Student: The target is a RimJ/RimL family protein N-acetyltransferase from Micrococcales.

Target sequence: MPPSVPSDSAPSPAAPMSAPGSAARSGAPSRGYRVDPGWPVVTPRLALRPVAPDDAEAFFAWRSLPDVVRFMYQPPWDQETAKVKLRTWSSAPFEEAGDVLVLAVEADGDVIGETMLKWAAGPRQAEVGYALHPDVAGHGLATEAVRATLRLAFGSYGFHRVYARIDEENLPSVRVAQRLGMRQEARLVESDVRDGAWSTELVFALLDREHADRD

Starting minibinder: SPEEVIARIESIDDRHAYLYSQAVEAAKEGDDESYESLRTALLINTALVSEDLAAAFAELTVEEKVRVYDSQ

Computed backbone of the complex, before any changes:
Amino acid sequence: MPPSVPSDSAPSPAAPMSAPGSAARSGAPSRGYRVDPGWPVVTPRLALRPVAPDDAEAFFAWRSLPDVVRFMYQPPWDQETAKVKLRTWSSAPFEEAGDVLVLAVEADGDVIGETMLKWAAGPRQAEVGYALHPDVAGHGLATEAVRATLRLAFGSYGFHRVYARIDEENLPSVRVAQRLGMRQEARLVESDVRDGAWSTELVFALLDREHADRD
Amino acid sequence: SPEEVIARIESIDDRHAYLYSQAVEAAKEGDDESYESLRTALLINTALVSEDLAAAFAELTVEEKVRVYDSQ
């Protein structure tokens, strides 16, 4: 069995699927369809780019691990799921509430994980999530990847507020949110079920003006 | 319509779709305790997206939820 989710870079909120395109745009950032911020978005150790169908095998490497998906409230993927998801995500729009932007996280040319933004309901709101392969845990890569994703969300996409839902038992991801300066805004007591038992999630958030102060 | 409500729920994300499938499985097995906890989790998660959709889902019967699932 693959190792459990790493302590410092454990995956946190489940990466949401694209929601249905239902209502007129609500509070969308001033920029519409697919912003091109100059891909890849580069950090000292990482490159982030939109996923492509060929990323399916890499994503399977962590999404098939029970301990990685445990705090994502989803079953581990099989090979077919990985292929379908990457085809869907690679061609999906990111223009309105419910849409999801999934980024491949590369280190030294290897795809080692993902971040995602979900365009949330409400004016200029987004949810952020991440998952890294457990083999790269313990080196601050999750914080680095999510920080770059937040810069993208606030800068290129113009979101006002980005939030994360984190199972309170997912201590490594709680630490990532804290290191990013995200404020805990809620404790949703027994709001979900994981492994047959009630679970409690924390909501962390960051505002555009708070991100600007930290840049 | 139950079909429309459930289709919207399933399309929110993988987490919602999975919770729905688990609730149906618990219902089919007669596991009332698991069904109620999974139904409650799904309602709470859906309400974070749309209170109206959560209310519509809350009005569906267990039989309607199972019927729509089996038709897929």

All structures here, and all effects on binding, are computed rather than measured.

What do the binder mutations D13G and L19F do together?

Tutor: D13 is in a loop and L19 in helix 2, with no assignable contacts because the starting design has no reliable pose. The mutant ranks lower. It cannot be placed reliably either, so contacts offer no explanation.

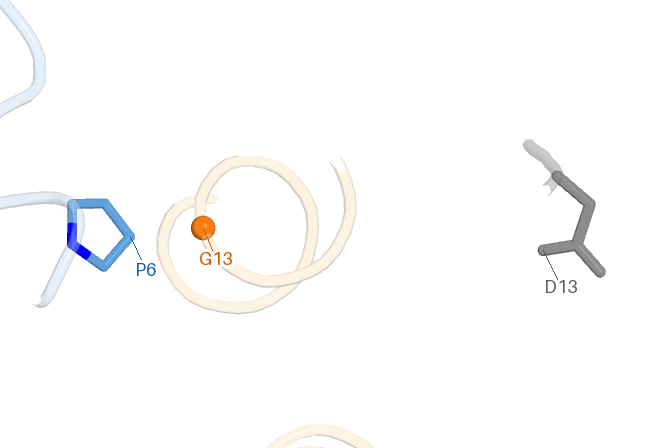
D13G near target P6, with the old binder overlaid on the new pose; the old side chain is gray, the new orange and target residues blue. In every panel, a dashed line is a polar contact in that particular model; the text counts only contacts that most of the models share.

Student: What about A41L, in helix 3?

Tutor: A41 likewise has no defined partners. The calculation disfavors leucine, and the pose remains uncertain.

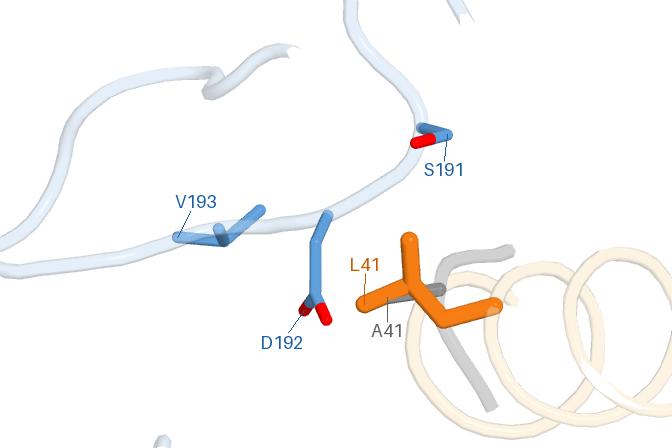
A41L beside target S191, D192 and V193.

Student: And S37R with I44R?

Tutor: Both sit in helix 3, without known contacts. Computed binding goes up sharply, and this becomes the parent. In a now credible pose, R37 hydrogen-bonds to the backbone of target G196 and lies against target W198, while R44 hydrogen-bonds to the backbone of target E190. Arginine's reach may help anchor the helix, though neither mutation can be credited alone.

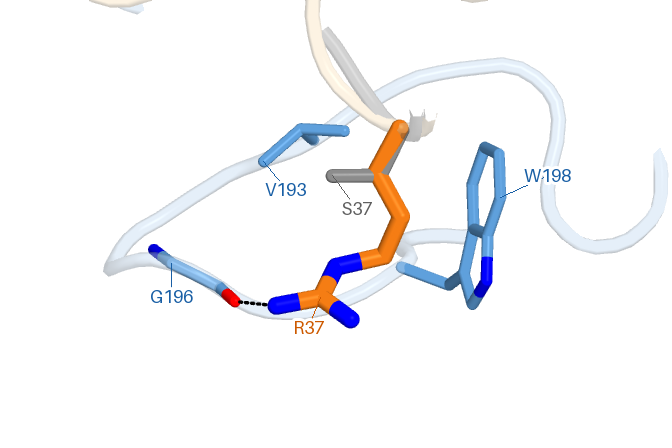
S37R with target V193, G196 and W198.

Student: How does D13N fare on that parent?

Tutor: Loop residue D13 only grazes target K118. The mutant ranks far lower. N13 keeps no lasting contact, and the binder sits differently. The lost negative charge may matter, but so faint a contact hardly explains the drop.

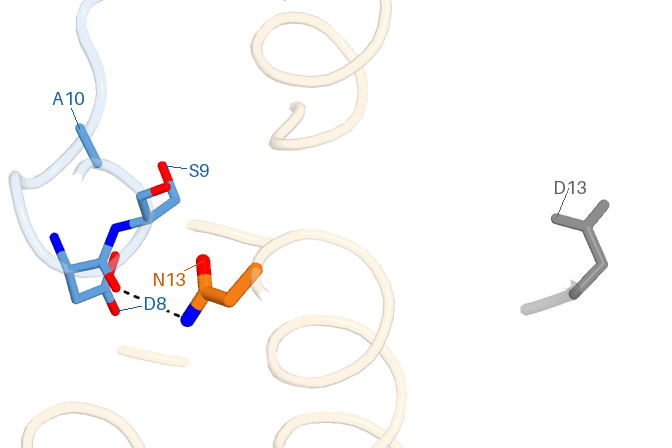
D13N near target D8, S9 and A10, with the old binder overlaid on the new pose.

Student: What happens with R8W?

Tutor: R8, in helix 1, has no consistent target partner. The predicted effect is negative. W8 rests on target A19, the pose shifts, and binder A41 loses its packing against target V193. The new contact may come at the expense of a more useful one.

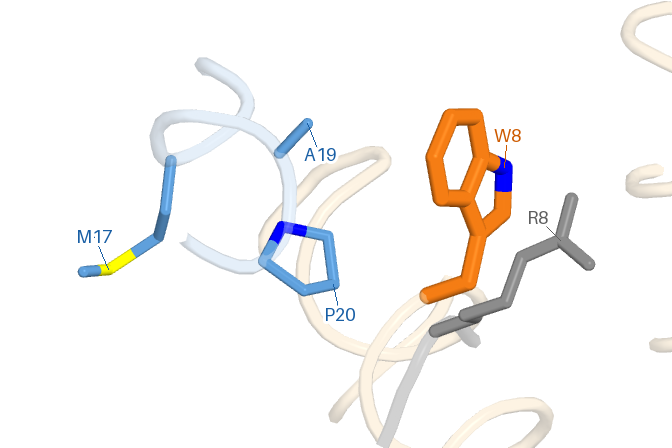
R8W with target M17, A19 and P20.

Student: What does N45Q do?

Tutor: N45, in helix 3, hydrogen-bonds to target R165 and D192. Glutamine is predicted to strengthen binding and is carried forward. On the target, it still bonds to R165, adds a hydrogen bond to the S191 backbone and packs against D192. The pose shifts, and binder R37 now meets target V193. The extra methylene probably lets the amide reach the backbone.

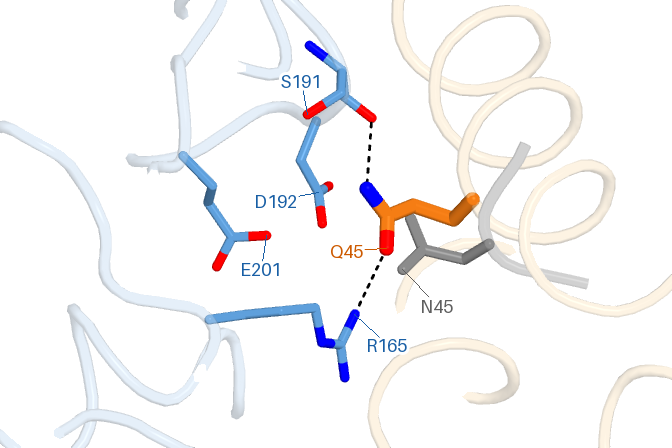
N45Q among target R165, S191, D192 and E201.

Student: And Q45F at the same position?

Tutor: This replaces the amide that bonds to target R165 and S191. Computed binding falls steeply, and no dependable pose remains. Phenylalanine cannot make those hydrogen bonds and may be too bulky for this polar site.

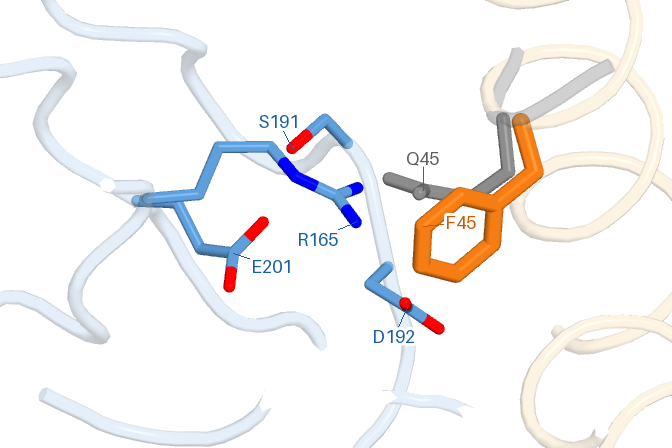
Q45F overlaid on the parent's pose, with target R165, S191, D192 and E201.

Student: How about T40I together with R44I?

Tutor: In helix 3, T40 lies against target W198 and R44 bonds to the backbone of target E190. The pair ranks higher and becomes the parent. I40 keeps the W198 contact and the restored I44 meets target S191, although R37 loses target V193. Isoleucine may suit tryptophan's nonpolar surface better than threonine does, but the two mutations' contributions cannot be separated.

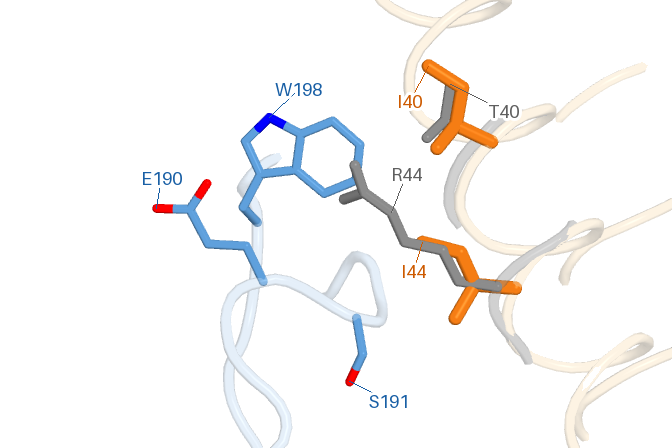
R44I and T40I with target E190, S191 and W198.

Student: What comes of E10Y plus R37S?

Tutor: E10, in helix 1, makes no stable target contact, while R37 engages target G196 and W198. The mutant is disfavored by the calculation. Y10 finds no partner, and S37 still touches W198 but lacks the backbone hydrogen bond, with the pose shifting. Serine's short reach is a plausible cause, though E10Y may contribute.

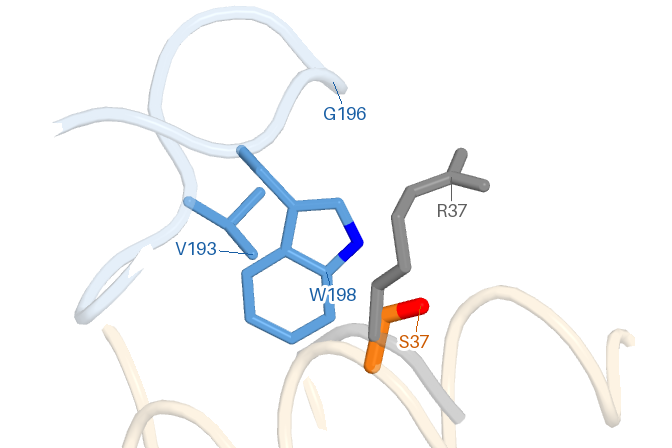
R37S with target V193, G196 and W198.

Student: And R15H combined with I44L?

Tutor: R15, in helix 2, packs against target Y73 and forms salt bridges with target D192 and E201, despite the target's positive R165 nearby. I44 rests on target S191. The predicted effect is strongly negative. In a shifted pose, L44 keeps S191, and H15 keeps Y73 and hydrogen-bonds to D192, but the salt bridges are gone. Their loss is the likelier cause, although the mutations come together.

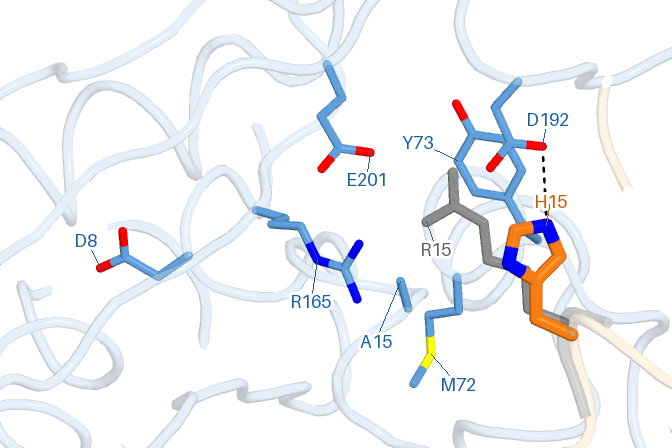
R15H with target residues including Y73, R165, D192 and E201.

Student: What does R15Y do on its own?

Tutor: It replaces the arginine between target Y73, D192 and E201. The mutant ranks far lower and has no trustworthy pose. A ring and a hydroxyl apparently cannot stand in for a positive charge beside those carboxylates.

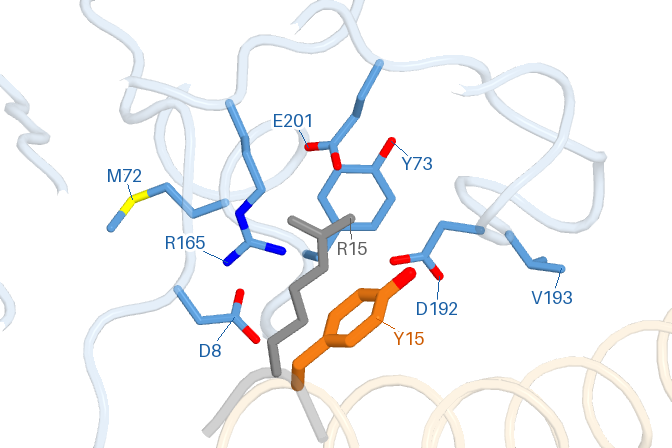
R15Y overlaid on the parent's pose, near target Y73, R165, D192 and E201.

Student: How does L48F compare?

Tutor: L48, in helix 3, just brushes target L188. Computed binding is essentially unchanged, so the parent stays. F48 packs more fully against L188, which suggests that extra contact here is worth little.

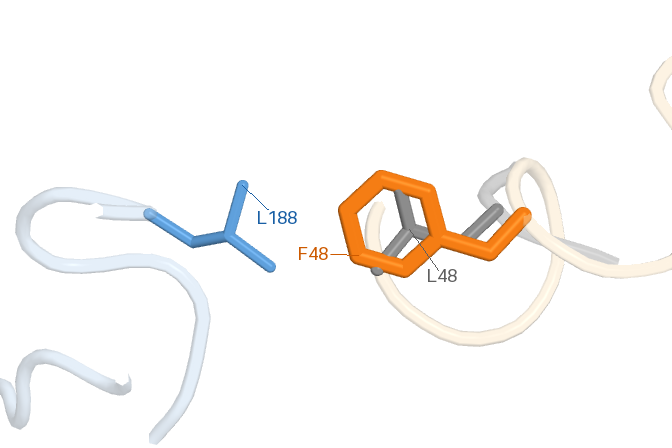
L48F beside target L188.

Student: And L38V?

Tutor: L38, also in helix 3, sits against target V193. Valine is predicted to weaken binding. It scarcely reaches V193, so the shorter side chain probably gives up useful hydrophobic packing.

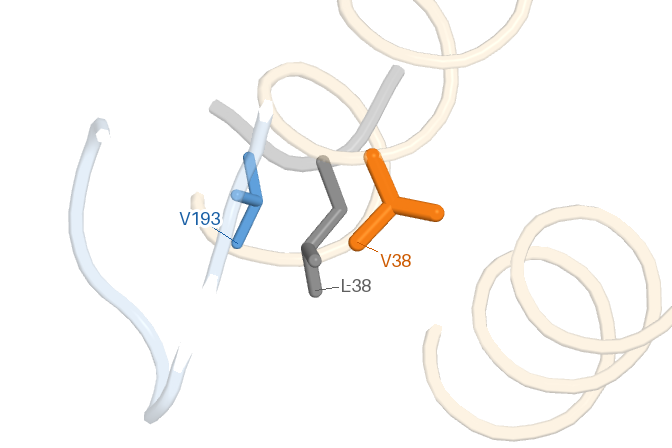
L38V beside target V193.

Student: What about R15K with R37H?

Tutor: R15 pairs with target D192 and E201, and R37 contacts target G196 and W198. The calculation strongly disfavors the mutant and cannot place it with confidence. Lysine keeps the charge but lacks arginine's broad hydrogen-bonding group, and histidine has less reach. Either or both could be responsible.

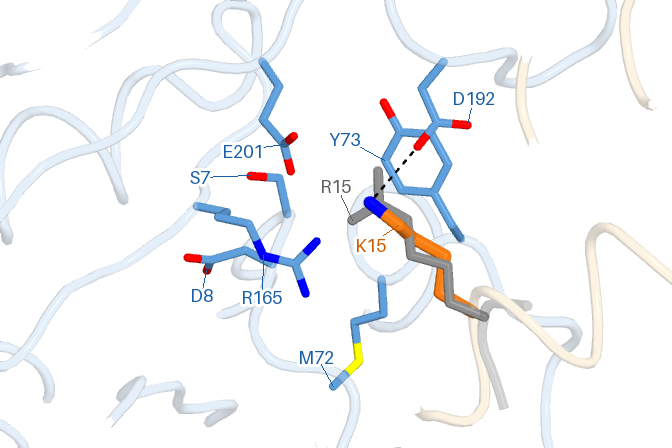
R15K with target residues including Y73, R165, D192 and E201.

Student: What is the effect of R15W?

Tutor: Again, the parent's arginine touches target Y73 and bridges to D192 and E201. Computed binding drops a long way, leaving no convincing pose. As with tyrosine, aromatic surface seems a poor substitute for the salt bridges.

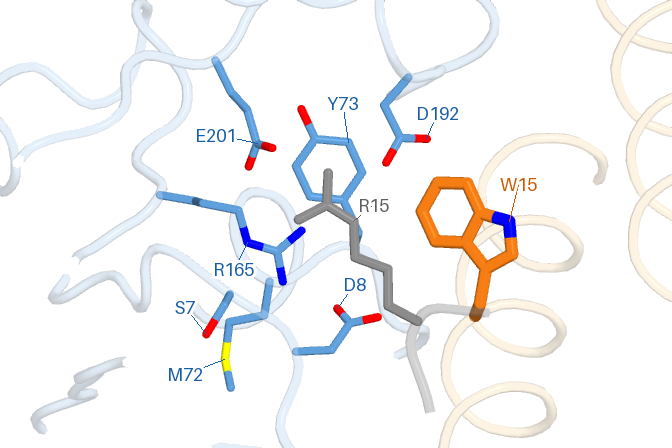
R15W overlaid on the parent's pose, near target Y73, R165, D192 and E201.

Student: And D13T with A41I?

Tutor: D13 lightly touches target P11 and K118, while A41 fits against target D192 and V193. This mutant ranks far lower, with no reliable placement. Isoleucine may crowd a space suited to alanine, but D13N alone is also strongly disfavored, so losing the aspartate could matter as much.

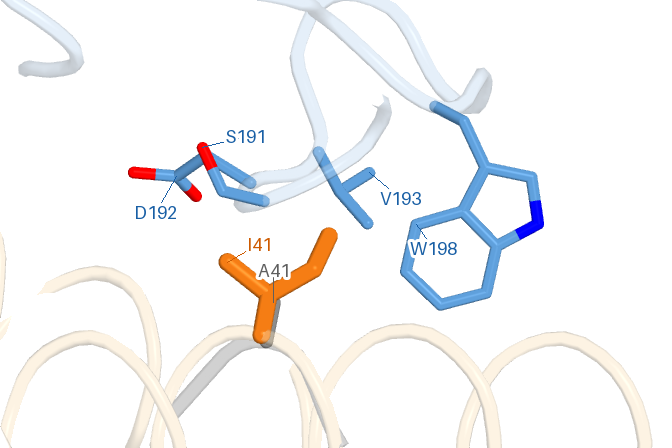
A41I overlaid on the parent's pose, with target S191, D192, V193 and W198.

Student: Which design ranks highest overall?

Tutor: The one carrying S37R, T40I and N45Q, with position 44 back to isoleucine. It ranks far above the start and has a confidently predicted interface.

Its sequence: SPEEVIARIESIDDRHAYLYSQAVEAAKEGDDESYERLRIALLIQTALVSEDLAAAFAELTVEEKVRVYDSQ

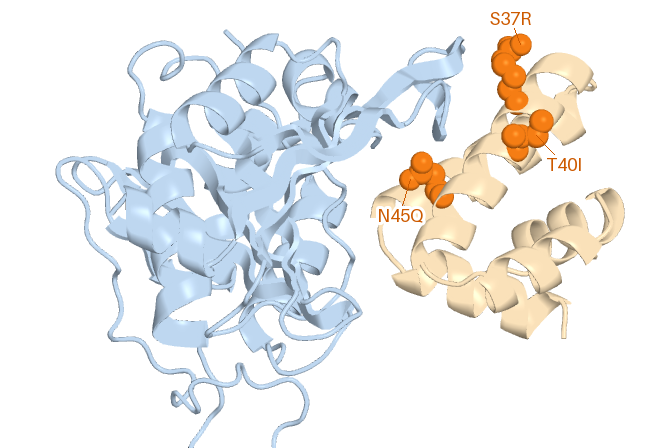
The final complex, with the target pale blue, the binder pale orange and side chains that differ from the start as orange spheres.

Student: So what does this target want from a binder?

Tutor: In helix 2, the predictions favor arginine at 15, pairing with target D192 and E201. Nearby, binder D14 forms a salt bridge with target K85, and Y18 covers target Y73, Q74 and P75, though neither is varied here.

Along helix 3, they favor arginine at 37 and glutamine at 45, both long enough to hydrogen-bond to the target's backbone. Nonpolar residues supply the packing between them: L38 on target V193, I40 on target W198, the small A41 on target D192 and V193, and I44 on target S191.

They argue against aromatic residues at binder positions 15 and 45, tryptophan at 8, shortening L38 and replacing D13, and less certainly against bulk at 41.